# Minibinder variants against a Hyphomicrobiales SH3b domain-containing protein

The starting design is a 63-residue minibinder that lies against an SH3b domain-containing protein from Hyphomicrobiales, mainly through its N-terminal loop and third strand.

Starting design: MIITEIEKFETAQLNLEDARILFEAKVPLYARSKAGYFKEIFTLEQIEETLKKGEDIYVKIEN

Target: MTSLPVSLRRAALSALALLALCSASQAQTPAAAATRPEAAAEEGQDAEMSRKLPLPRFVSLKSARVNLRVGPGKDYAVSWLYMKPGLPVEIIQEFDQWRRIRDAEGTEGWVYHSLLSGERTALAAPWLRAKKGALVTVHRSAAADSTVVAQMEPGVVAKVRECSFSWCEVEAGGRRGFVSQNEMWGVYPDERF

The binder's Ile3 sits among target Ala150, Met152, Val156 and Ala172, its backbone hydrogen-bonded to target Gln151 and Glu153. The third strand pairs with target Leu81, while binder Tyr37, Lys39, Phe42 and Gln46 cover the area around target Trp80 and Tyr82. All structures and binding effects here are computed, not measured. Each step applies one or more swaps to the working design, the best variant so far, and is compared with it.

Step 1. Asparagine in place of Thr4 is predicted to be neutral. Either small polar residue rests against target Glu153 from the N-terminal loop, and the working design keeps threonine.

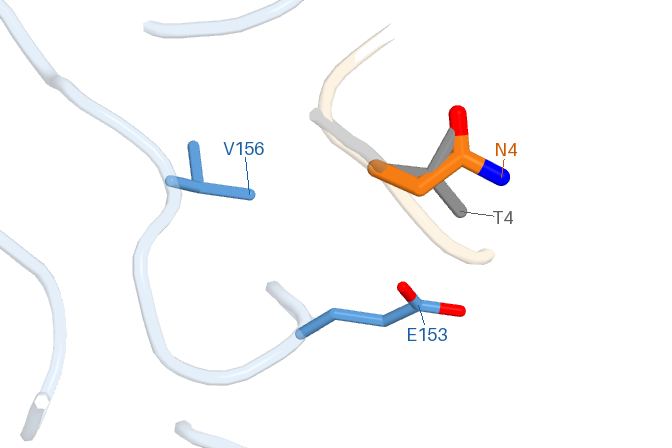
Asparagine (orange) in place of Thr4 (gray), with target Glu153 and Val156 in blue. Only one of the repeated predictions is pictured each time, with dashes for its possible hydrogen bonds; some don't hold up in repeat predictions, and the text doesn't count them.

Step 2. Glutamine in place of Glu40 is predicted to boost binding. This third-strand position keeps its backbone pairing with target Leu81, and binder Phe42 gains contact with target Ser79. The salt bridge to target Arg65 disappears, as does that between binder Lys39 and target Glu105, so the contacts do not readily explain the gain. Gln40 is carried forward.

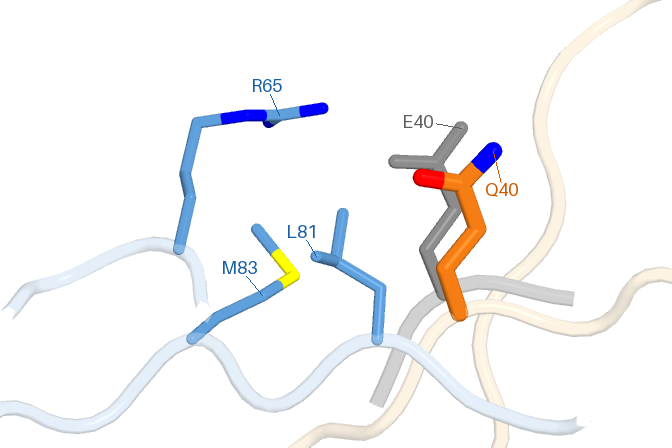
Glutamine in place of Glu40, with target Arg65, Leu81 and Met83.

Step 3. Methionine in place of Glu5 is favored by the calculation. The glutamate's salt bridge to target Lys84 and hydrogen bond to the Val157 backbone are lost. In a shifted pose, methionine lies against target Arg129, Gly155 and Val156 and bonds to Glu153 through its backbone, while the binder's Ile6 backbone engages target Lys84. The new arrangement may outweigh the lost charge pair, and Met5 joins the working design.

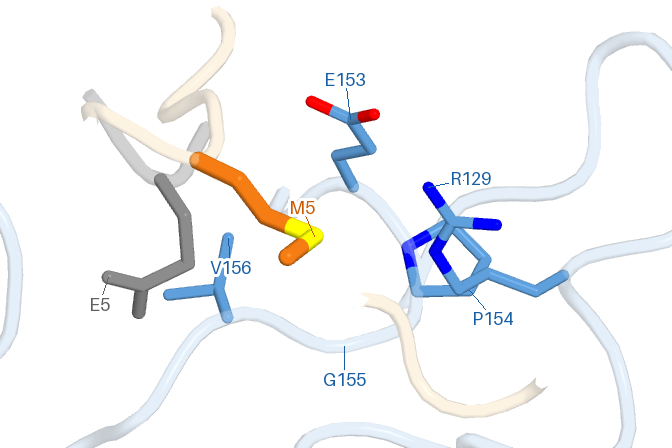
Methionine in place of Glu5, with the old binder laid onto the new pose beside target Arg129, Glu153, Gly155 and Val156.

Step 4. Proline in place of Phe38 is predicted to be strongly deleterious. The third-strand phenylalanine only grazes target Leu81, Tyr82 and Met83, and the variant cannot be placed reliably on the target, so contacts offer no explanation. Proline restricts the backbone, which this particular sequence may accommodate poorly. The swap is dropped.

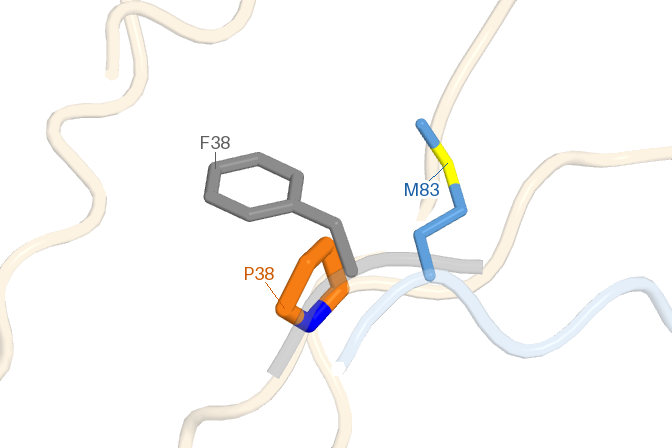
Proline in place of Phe38, with target Met83.

Step 5. Histidine in place of Met1 leaves predicted binding about the same. Although the pose shifts, the terminal residue still pairs its backbone with target Gln151 and leans on target Arg175, roles that either side chain apparently allows. Met1 stays.

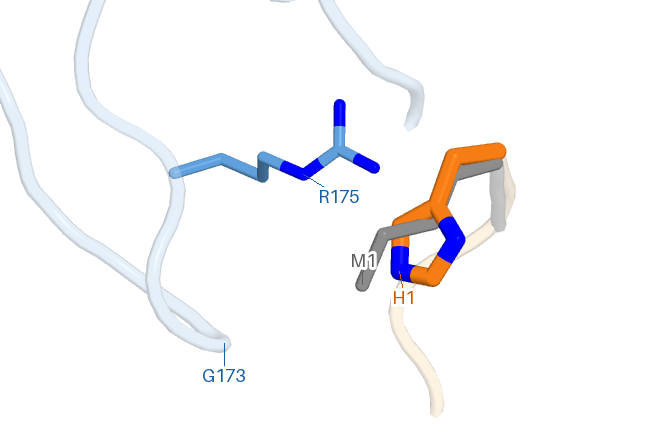
Histidine in place of Met1, with target Gly173 and Arg175.

Step 6. With glutamate in place of Met5 and isoleucine in place of Tyr30, the design is predicted to bind more tightly. The pose moves, and Glu5 recovers its links to target Lys84 and Val157, while binder Ile6 loses its backbone bond. On the second strand, Ile30 touches target Met83, as tyrosine did. Only Ile30 separates this variant from the lower-ranked design of step 2, suggesting that a compact aliphatic side chain suits that methionine. Both swaps are kept.

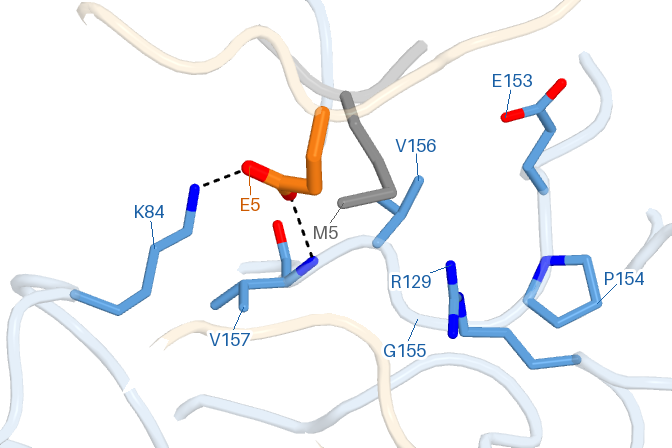
Glutamate in place of Met5, with target Lys84, Arg129, Glu153, Val156 and Val157.

Step 7. Valine in place of Ala12 is predicted to be beneficial. Neither residue makes lasting contact with the target, so the interface does not account for the result. Valine generally favors strands and may steady the binder's first strand, where it sits. The working design takes Val12.

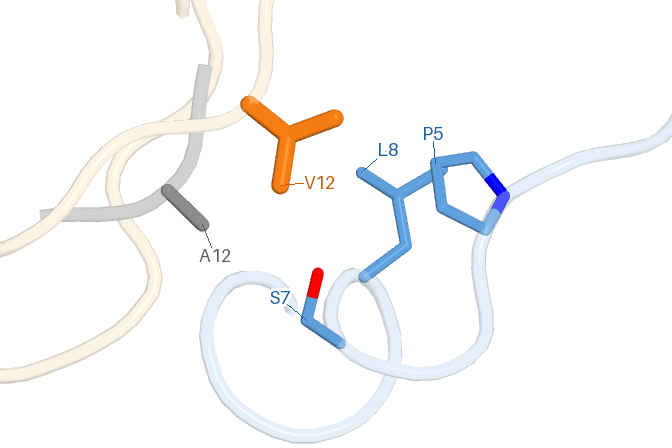
Valine in place of Ala12, with target Pro5, Ser7 and Leu8.

Step 8. Aspartate in place of Glu7, proline in place of Phe38 and glutamate in place of Tyr58 are together predicted to boost binding. In the N-terminal loop, Asp7 forms a salt bridge with target Lys84, which Glu7 hardly reached. Pro38 nestles against target Met83 and Lys84 and makes a backbone hydrogen bond with Met83. Position 58, on the fourth strand, has no stable target contact either way. Elsewhere, binder Ile6 regains its bond to target Lys84, binder Ala31 and Tyr37 pick up target Trp80 and Leu123 respectively, and binder Arg32 is no longer near the like-charged target Arg129.

All three swaps are carried forward, and none can be credited alone. Since proline by itself is strongly disfavored in step 4, its effect seems to depend on the accompanying swaps or those adopted in between.

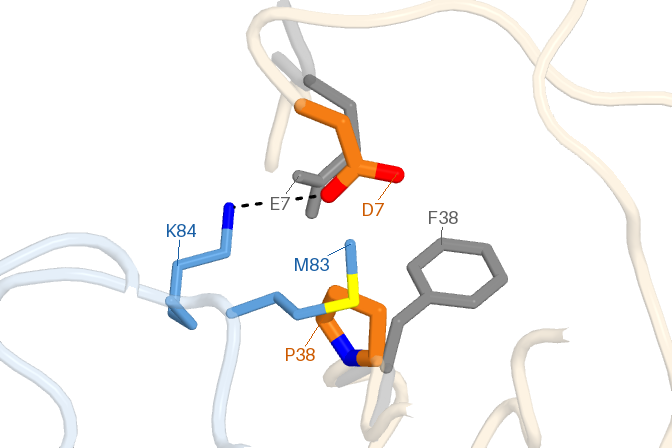
Proline in place of Phe38 and aspartate in place of Glu7, with target Met83 and Lys84.

Step 9. Phenylalanine in place of Gln46 is predicted to diminish binding sharply. The ring still meets target Trp80 from the binder's second helix, but cannot reproduce glutamine's hydrogen bond to the backbone of target Ser79. Binder Ile6 and Asp7 also release target Lys84, and binder Tyr37 loses packing against target Asp103. The amide may therefore help position the wider interface, and Gln46 is retained.

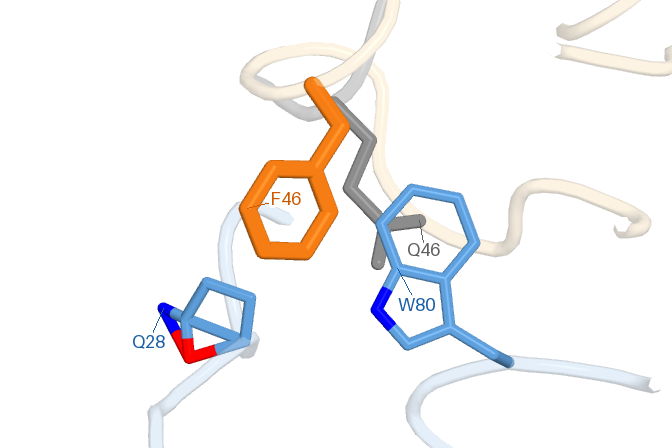
Phenylalanine in place of Gln46, with the old binder laid onto the new pose and target Gln28 and Trp80 drawn.

Step 10. Valine in place of Ile2 makes little difference to predicted binding. Isoleucine rests on target Leu135, whereas the shorter valine only brushes it and target Gln151 and Glu153. That packing appears to contribute little, and Ile2 stays.

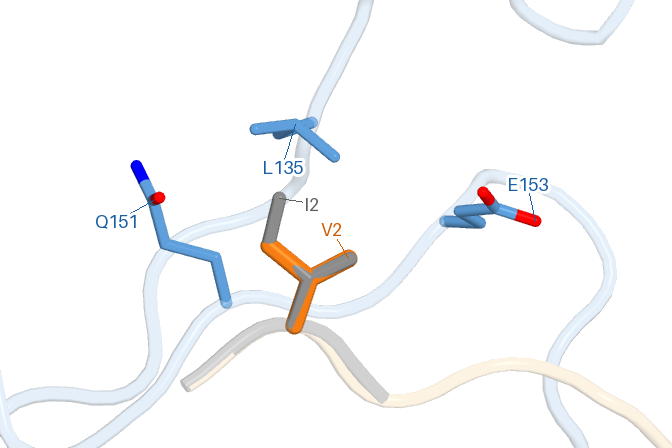
Valine in place of Ile2, with target Leu135, Gln151 and Glu153.

Step 11. Aspartate in place of Glu5, combined with valine in place of Gln40, is disfavored by the calculation. Asp5 keeps the salt bridge to target Lys84 but loses the bond to the Val157 backbone, plausibly because it is shorter. Binder Ile6, Asp7 and Pro38 lose their interactions with that lysine. Val40 preserves the pairing with target Leu81 and adds contact with Met83. The losses point toward position 5, though neither swap is isolated, and neither is kept.

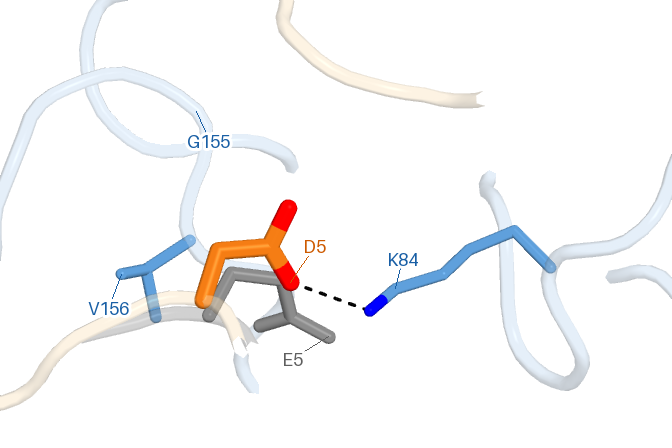
Aspartate in place of Glu5, with the old binder laid onto the new pose beside target Lys84, Gly155 and Val156.

Step 12. With valine in place of Glu5 and leucine in place of Phe42, the design is predicted to bind far more weakly. Val5 lies against target Glu153, Gly155 and Val156 without glutamate's polar links to Lys84 and Val157, and binder Asp7 and Pro38 also let go of the lysine. In the loop after the third strand, Leu42 retains target Val78, Trp80 and Leu81 but loses Ser79. The missing charge, the smaller hydrophobe or both could be responsible. The working design is unchanged.

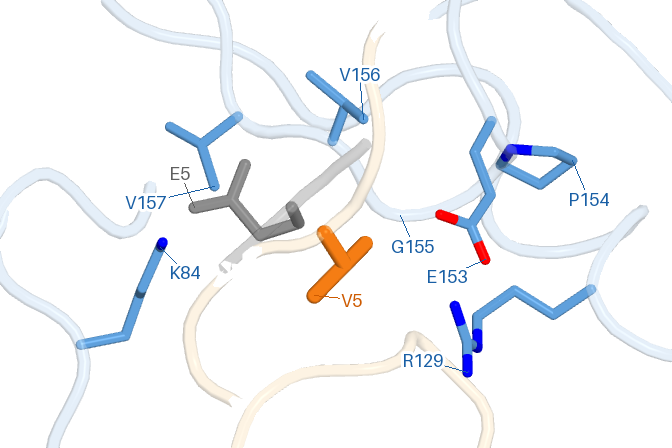
Valine in place of Glu5, with target Lys84, Glu153, Gly155, Val156 and Val157.

Step 13. Aspartate in place of Glu5 and alanine in place of Phe9 are jointly predicted to be strongly deleterious. Asp5 holds only its salt bridge to target Lys84, and binder Ile6 and Pro38 disengage from that lysine. Ala9 lacks the loop phenylalanine's contact with target Met83. The drop exceeds that in step 11, hinting that the ring matters, although those variants also differ at position 40. Both swaps are set aside.

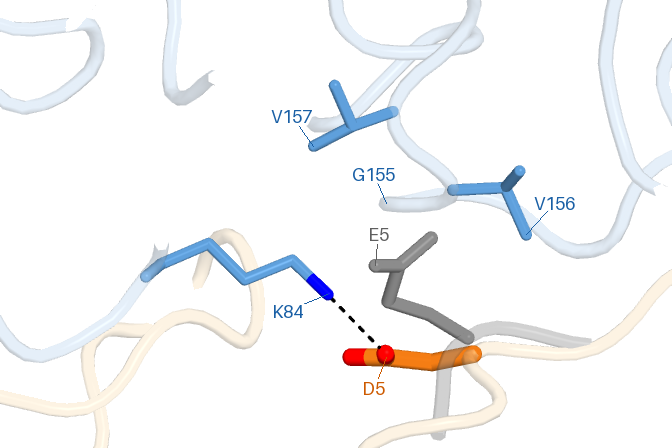
Aspartate in place of Glu5, with target Lys84, Gly155, Val156 and Val157.

Step 14. Histidine in place of Ser33, asparagine in place of Tyr37 and methionine in place of Pro38 are heavily disfavored by the calculation. On the second strand, His33 still touches target Glu105 but lacks the backbone bond to Arg129. Asn37 keeps target Leu87 and the hydrogen bond to Asp103, yet gives up Tyr82, Lys84 and Leu123. Met38 retains only the backbone bond to target Met83. Lost packing probably outweighs the new polar links from binder Lys39 to target Asp103 and Thr107, but the swaps' effects cannot be separated. None is adopted.

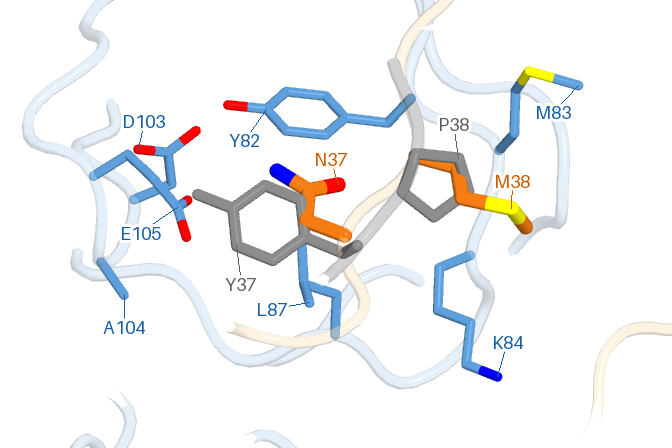
Asparagine in place of Tyr37 and methionine in place of Pro38, with target Tyr82, Met83, Lys84, Leu87 and Asp103.

Step 15. Lysine in place of Ala35 is predicted to diminish binding. This loop position trades a backbone hydrogen bond to target Glu105 for contact with target Arg129, possibly an uncomfortable neighbor for another positive charge. Binder Tyr37 also loses target Leu123. New links, including a salt bridge from binder Lys39 to target Glu105, apparently do not compensate, and Ala35 remains.

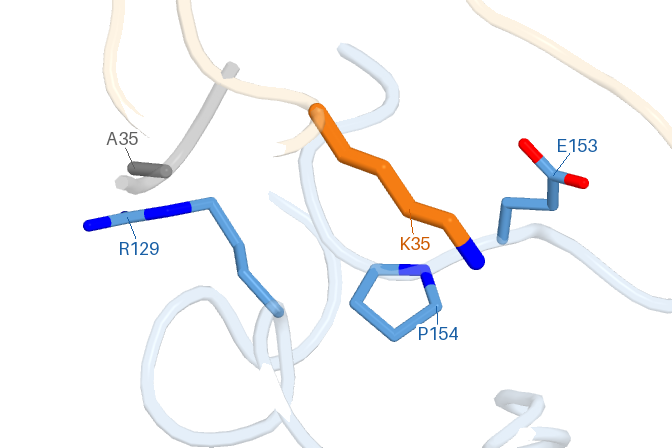
Lysine in place of Ala35, with the old binder laid onto the new pose beside target Arg129, Glu153 and Pro154.

The best variant overall is that of step 8, which differs from the start by Asp7, Val12, Ile30, Pro38, Gln40 and Glu58. It is predicted to bind far more tightly than the starting design, and its interface is modelled with confidence.

Final design: MIITEIDKFETVQLNLEDARILFEAKVPLIARSKAGYPKQIFTLEQIEETLKKGEDIEVKIEN

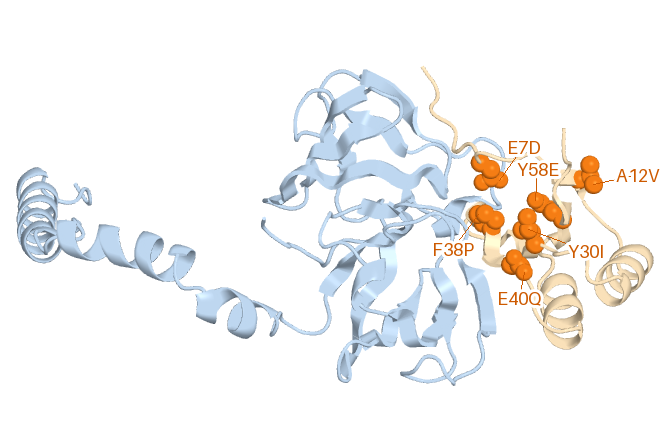
The whole final complex, with the target pale blue, the binder pale orange and side chains that differ from the start as orange spheres.

The predictions favor a binder that pairs its backbone with target Gln151, Glu153, Leu81 and Met83 and covers the nearby hydrophobic surface. On the binder, that means an aliphatic Ile3 by target Met152 and Val156, nonpolar Phe9 and Ile30 at target Met83, an aromatic Tyr37 spanning target Tyr82 and Leu87 while bonding to Asp103, and a bulky Phe42 beside target Trp80. The favored polar contacts are acidic side chains at binder positions 5 and 7 facing target Lys84, with Glu5 long enough to reach the target backbone, and an amide at position 46 for target Ser79.

The calculation also prefers glutamine to glutamate at binder position 40 and valine to alanine at 12, and tolerates the swaps tried at 1, 2 and 4. Met5 and Pro38 are each favored in a particular setting and should not be assumed to transfer. The predictions argue against phenylalanine at 46, lysine at 35, and combinations that shorten Glu5 or remove the rings at 9, 37 or 42.